Client: The target is hepatocyte nuclear factor 1-beta.

Target sequence: GSSGSSGRNRFKWGPASQQILYQAYDRQKNPSKEEREALVEECNRAECLQRGVSPSKAHGLGSNLVTEVRVYNWFANRRKEEAFRQKLAMDAYSSNSGPSSG

Starting minibinder sequence: SIYEVAELLKEILKEDNEDVLEFYIRIRSLLKKKYIRVLKRYRELIRSGKASEEEIREIEEKLRQLRYMIRMLNKEIEERQ

Predicted structure:
Amino acid sequence: GSSGSSGRNRFKWGPASQQILYQAYDRQKNPSKEEREALVEECNRAECLQRGVSPSKAHGLGSNLVTEVRVYNWFANRRKEEAFRQKLAMDAYSSNSGPSSG
Amino acid sequence: SIYEVAELLKEILKEDNEDVLEFYIRIRSLLKKKYIRVLKRYRELIRSGKASEEEIREIEEKLRQLRYMIRMLNKEIEERQ
């Protein structure tokens, strides 16, 4: 069983990428493919700069290379998080409907 | 309802991609905040003595469901660290 099912060194979003993505999300929650590809380039550039390497060597990020699919998934997950927050808020006690509602 | 939240969480947990760890951590944070708020309401209702037995059972069930959801997320997060 050396298949690496622990999941411990899969892709992780770096802090520079997160700033870029949260700011982009504030402007557009469902970006087009072209917008996502621009974000890929921006995120990879920022990650390279944070590591002190040339952006032209983004392939050196290895398993942390930002791809269009990963940006797509980030936005999908963020939208699901918002939906979850809204559903949770709609539950009686999260709506601040008073002591009798429970 | 809290059961609708639990169903939505089950749908969320079907996501099996490399990007879910931070997402799950944020979902857990939302659930923990809700748990604390519901627990405070529970204590207020008990202290007041004015809540019906049904209202108390409903809050207790909600607390159980929130704890269960938090435990599910704890397990998923630990498996991915």

Consultant: None of these binders has been made or tested, so all structures and binding effects are predictions.

Client: What does L31A do in the binder's second helix?

Consultant: Predicted affinity decreases sharply. Leu31 rests against the target's Phe84 and Leu88, and with alanine no reliable binding arrangement emerges. A methyl group is probably too short to cover that hydrophobic pair. The starting design remains the template, the design each candidate is built on and compared with.

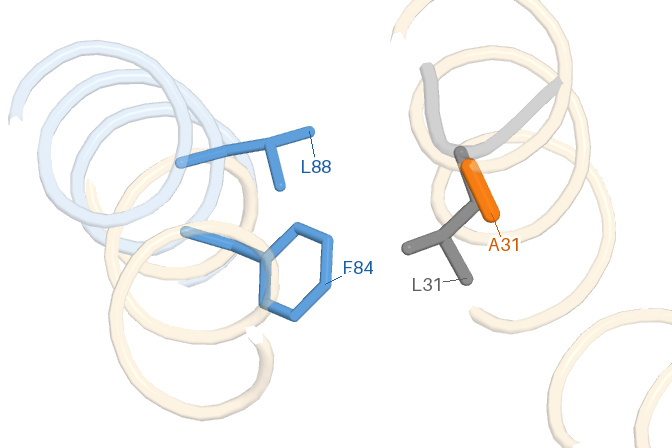
L31A overlaid on the template's pose, with the old side chain gray, the new one orange, and target Phe84 and Leu88 blue. Dashes in these pictures mark polar contacts in a single prediction; the discussion ignores those that don't recur across predictions.

Client: And I27M+V38P, in the same helix?

Consultant: The modelled interaction gets weaker. Ile27 touches target Glu81 and Phe84, whereas methionine keeps only Phe84. Proline loses Val38's faint contact with target Tyr93. Despite new packing elsewhere, binder Lys34 lets go of target Leu88 and Asp91. Proline may distort the helix, but either substitution could be responsible.

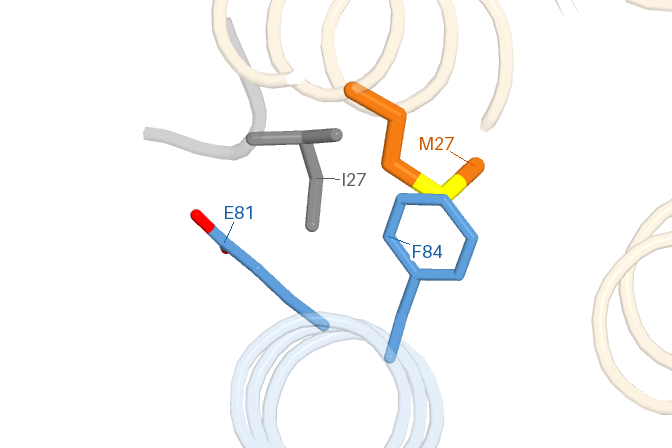
I27M beside target Glu81 and Phe84.

Client: What about E4Y+D19T, in the first helix and the following loop?

Consultant: This is predicted to be strongly deleterious. Glu4 forms a salt bridge with target Lys87, and Asp19 grazes a patch that includes target Arg70. The candidate cannot be placed with confidence, perhaps because it loses acidic groups facing those basic residues.

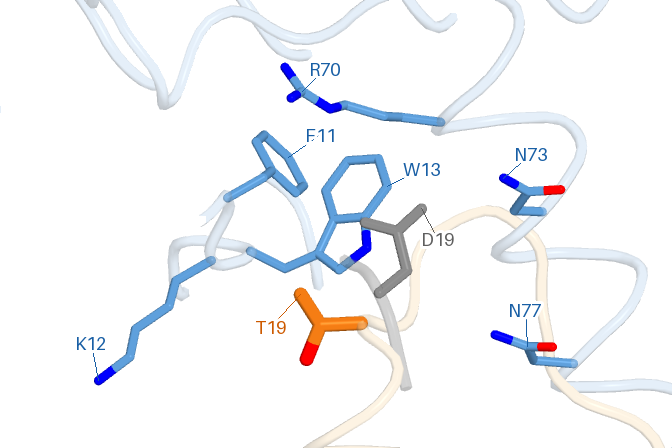
D19T overlaid on the template's pose, near target Arg70, Asn73 and Asn77.

Client: How does E15R fare in that loop?

Consultant: The modelled interaction gets much weaker, with no dependable pose. Glu15 pairs with target Lys80, so arginine plausibly turns attraction into repulsion.

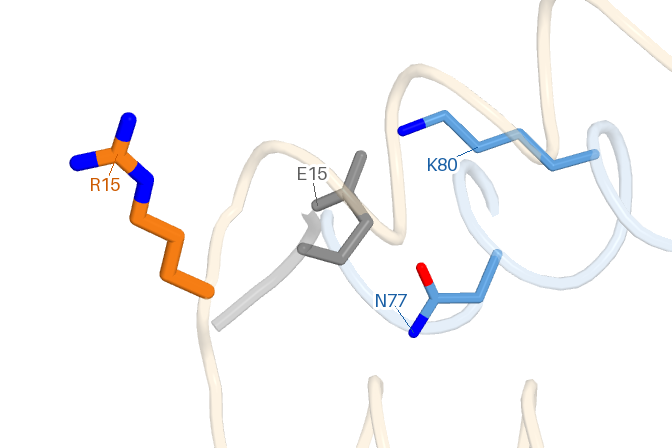
E15R overlaid on the template's pose, near target Asn77 and Lys80.

Client: What happens with I27L+M72L, in the second and third helices?

Consultant: Predicted affinity increases, and this candidate becomes the template. Leu27 meets target Glu81 and Phe84 just as isoleucine does, while neither residue at position 72 has a lasting target contact. Leucine's branching may suit the surface or the helices better, but the contacts do not explain the gain or show which substitution earns it.

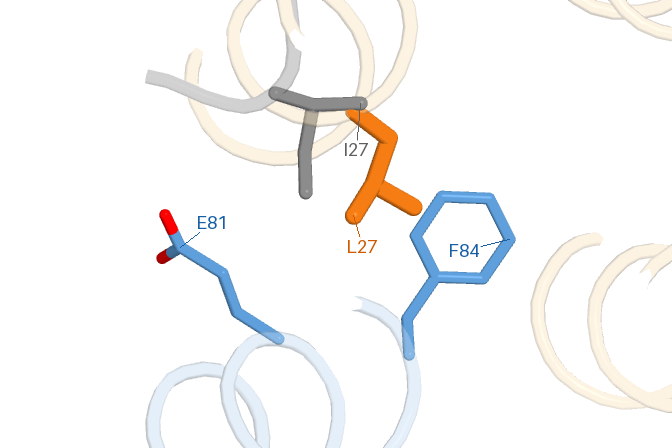
I27L beside target Glu81 and Phe84.

Client: And I12A+E55K, in the first and third helices?

Consultant: The pair is predicted to be neutral, so the template stays. Alanine gives up Ile12's packing against target Lys80 and Phe84, and position 55 engages the target in neither form. Binder Glu4 gains packing with target Lys87, while binder Arg80 loses a hydrogen bond. Ile12's bulk seems dispensable here.

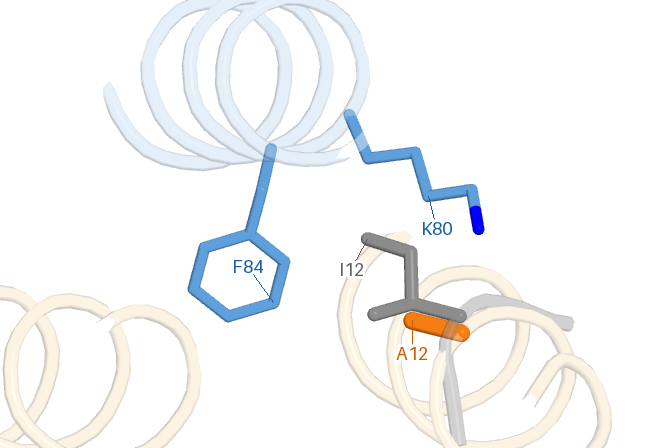
I12A beside target Lys80 and Phe84.

Client: What does V5L+L31F do, in the first two helices?

Consultant: Predicted affinity decreases steeply. Both positions still touch target Phe84 and Leu88, and position 5 retains target Lys87. However, binder Ile2 loses its hold on target Asp91, and binder Glu15 its packing against target Lys80. The added bulk may pry neighbouring contacts apart.

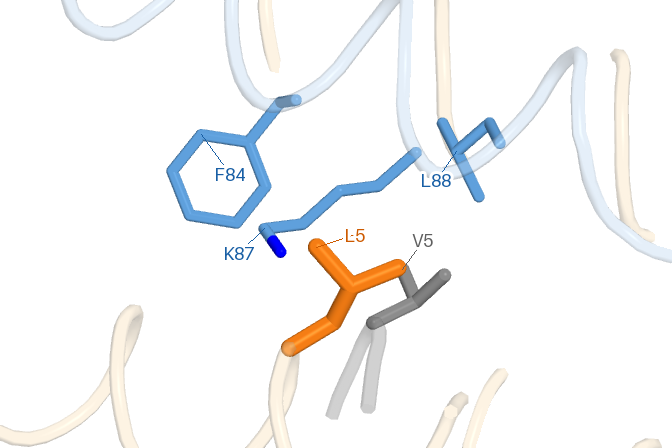
V5L beside target Phe84, Lys87 and Leu88.

Client: What about L31A+R80H, which includes a third-helix substitution?

Consultant: It is predicted to be highly deleterious, and the binder sits differently. Ala31 no longer reaches target Phe84 and Leu88, and His80 lacks the backbone hydrogen bond from binder Arg80 to target Arg10. The earlier result for L31A alone suggests that it could account for this loss.

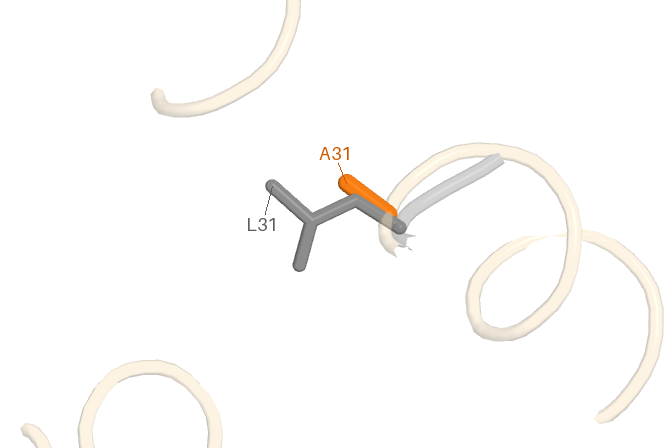
L31A with the old binder overlaid on the new pose and no target residue close enough to draw.

Client: And I2R+F23N, in the first and second helices?

Consultant: The modelled interaction gets far weaker, leaving no trustworthy placement. Ile2 contacts target Asp91 through packing and a backbone hydrogen bond, while Phe23 lies across target Asn77, Lys80 and Glu81. A ring can cover the carbon portions of these polar side chains as asparagine probably cannot, though Arg2 may also contribute.

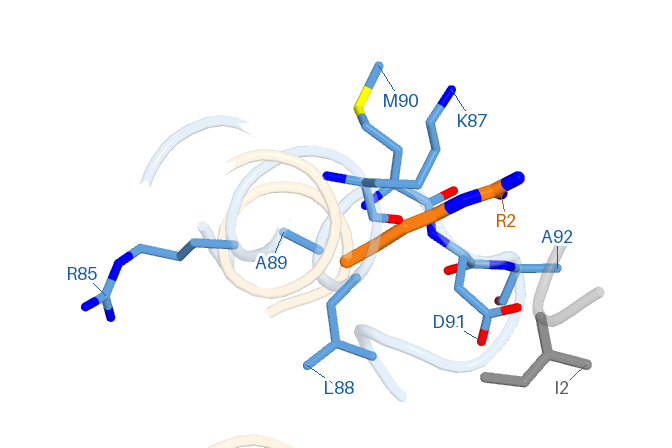
I2R overlaid on the template's pose, near target Lys87, Leu88 and Asp91.

Client: How about L9F+R41F, in those same helices?

Consultant: Predicted affinity decreases greatly. Leu9 touches target Phe84, and Arg41 lies against target Tyr93 and Asn96. With both phenylalanines the pose is uncertain. Crowding near Phe84 is one possibility, but the two effects cannot be separated.

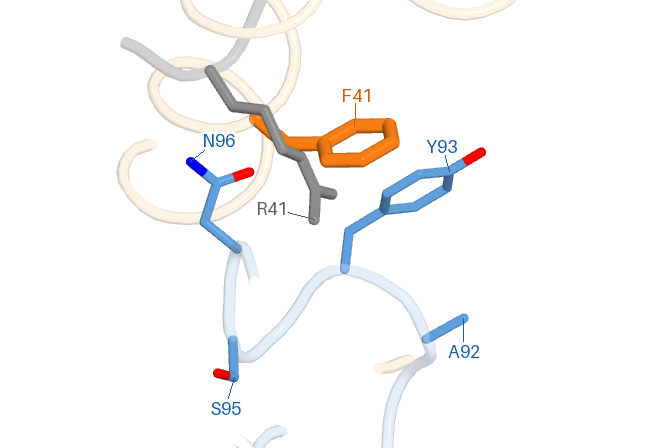
R41F overlaid on the template's pose, near target Tyr93 and Asn96.

Client: What comes of I12V+N17Y, in the first helix and the loop?

Consultant: The combination is predicted to be severely deleterious. In the template, Ile12 meets target Lys80 and Phe84, and Asn17 meets target Asn73; the candidate has no convincing pose. Since position 12 tolerates alanine in an earlier pair, tyrosine is the likelier cause.

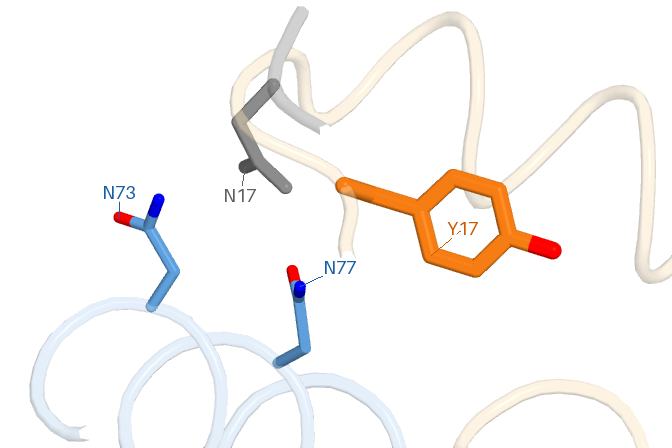
N17Y beside target Asn73 and Asn77.

Client: And K62L, in the third helix?

Consultant: The modelled interaction gets much weaker. Lys62 makes a salt bridge with target Asp91 and leans on target Tyr93. Leucine keeps neither contact, and the binder shifts to another pose, suggesting that the charge pair helps position it.

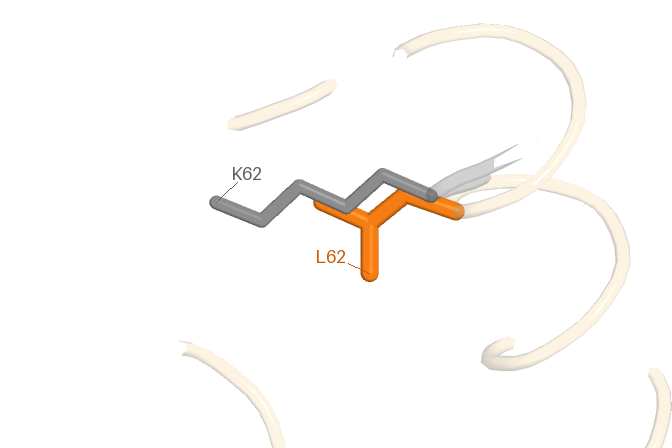
K62L with the old binder overlaid on the new pose and no target residue close enough to draw.

Client: What does N17T do on its own?

Consultant: Predicted affinity decreases sharply. Asn17 sits against target Asn73, and with threonine the binder finds no reliable fit. Being small and polar is apparently insufficient, and the loop may depend on asparagine's amide or backbone preferences.

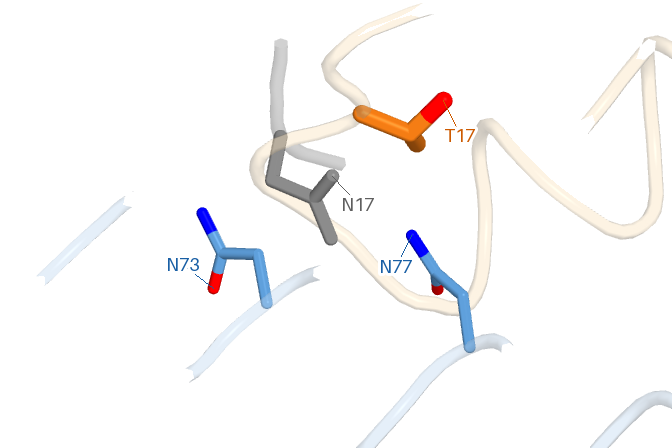
N17T beside target Asn73 and Asn77.

Client: How does L8F fare in the first helix?

Consultant: It is predicted to be beneficial and joins the template. Phe8 keeps leucine's contacts with target Phe84 and Lys87 and also reaches target Ala83, so the ring probably covers more nonpolar surface. Elsewhere, binder Asp19 gains packing against target Arg70, while binder Glu15 loses packing with target Lys80 and binder Arg80 loses its hydrogen bond to target Arg10.

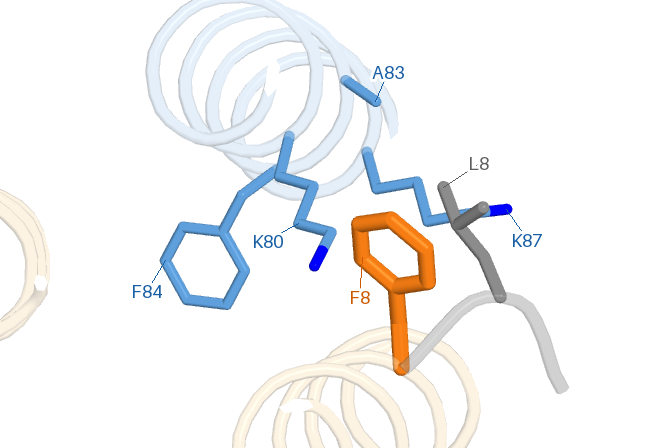
L8F beside target Lys80, Ala83, Phe84 and Lys87.

Client: And K34Y, in the second helix?

Consultant: Predicted affinity is about the same, so the template keeps lysine. Lys34 touches target Leu88, hydrogen bonds to its backbone and forms a salt bridge with target Asp91. Tyrosine instead lies along target Leu88, Asp91 and Ala92, hydrogen bonding to Asp91 and the Ala92 backbone. The trade appears even.

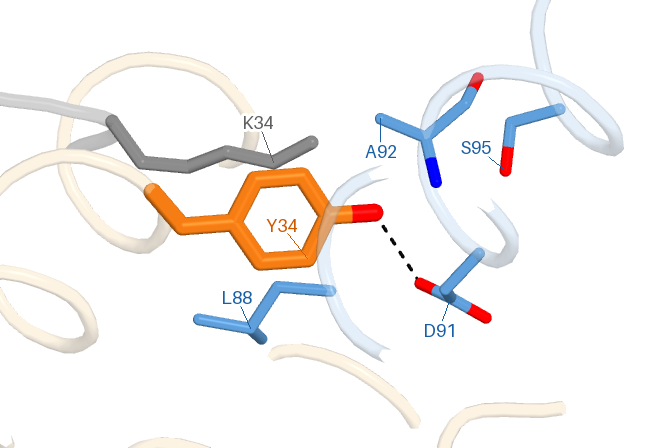
K34Y beside target Leu88, Asp91 and Ala92.

Client: What about I12V+K34Y?

Consultant: This is predicted to be neutral and is not carried forward. Tyr34 makes the same exchange of contacts, while Val12 keeps target Lys80 but loses target Phe84. That tolerance again points to N17Y as the problem in I12V+N17Y.

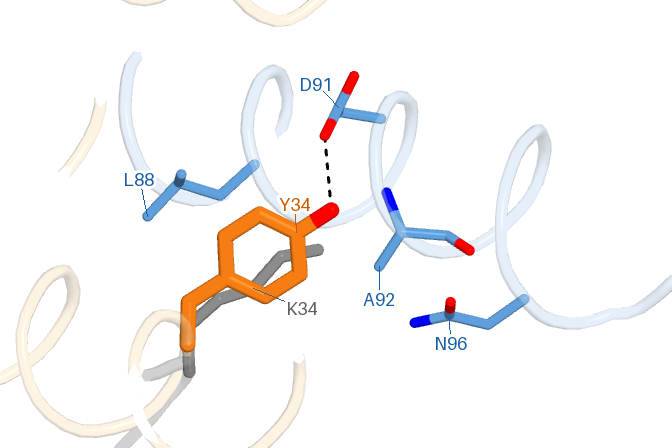
K34Y beside target Leu88, Asp91, Ala92 and Asn96.

Client: What does K33D do, also in the second helix?

Consultant: The modelled interaction is essentially unchanged, and the template stands. Neither lysine nor aspartate consistently touches the target, which probably explains why reversing this charge matters so little.

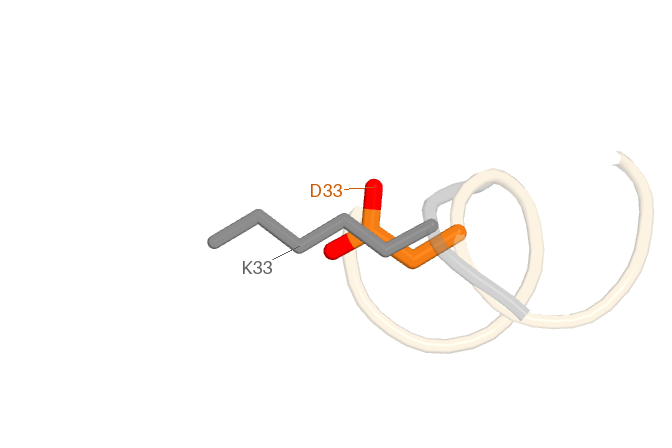
K33D with no target residue close enough to draw.

Client: And N17M+K34Q?

Consultant: Predicted affinity decreases. Methionine still touches target Asn73 but lacks the hydrogen bond that Asn17 makes to target Asn77 in this template. Glutamine stays against target Leu88 without lysine's hydrogen bond or salt bridge. Binder Ile12 also loses target Phe84, and binder Asp19 loses packing with target Arg70 and a hydrogen bond to target Asn73. Missing polar links at either site could explain the decline.

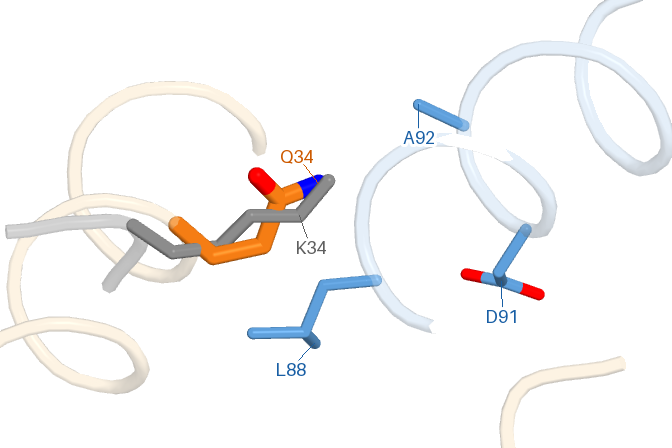
K34Q beside target Leu88, Asp91 and Ala92.

Client: Which design is best overall?

Consultant: The template carrying L8F+I27L+M72L, which has a confidently modelled interface and far higher predicted affinity than the start.

Final sequence: SIYEVAEFLKEILKEDNEDVLEFYIRLRSLLKKKYIRVLKRYRELIRSGKASEEEIREIEEKLRQLRYMIRLLNKEIEERQ

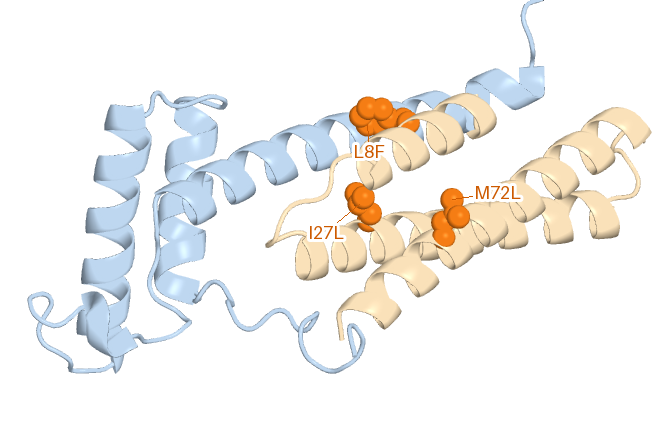
The final complex, with the target pale blue, the binder pale orange, and the L8F, I27L and M72L side chains as orange spheres.

Client: What does this target want from a binder?

Consultant: The predictions favor closely fitted hydrophobic side chains around target Phe84 and Leu88, supplied by binder Val5, Phe8, Leu9, Leu27 and Leu31, with Phe23 further along the target helix. A ring suits position 8, and leucine suits 27, although that evidence comes paired with M72L.

Around this core, they favor asparagine at binder position 17, aspartate at 19 facing target Arg70, and lysines at 34 and 62 facing target Asp91. Tyrosine serves about equally at 34, position 12 accepts smaller residues, and 33 accepts a reversed charge.

They argue against shrinking binder Leu31, putting arginine at 15 or threonine at 17, and replacing Lys62 with leucine. Extra bulk at 5, 9 or 31, loss of the ring at 23 and proline at 38 also look unfavorable, though each appears only alongside another substitution.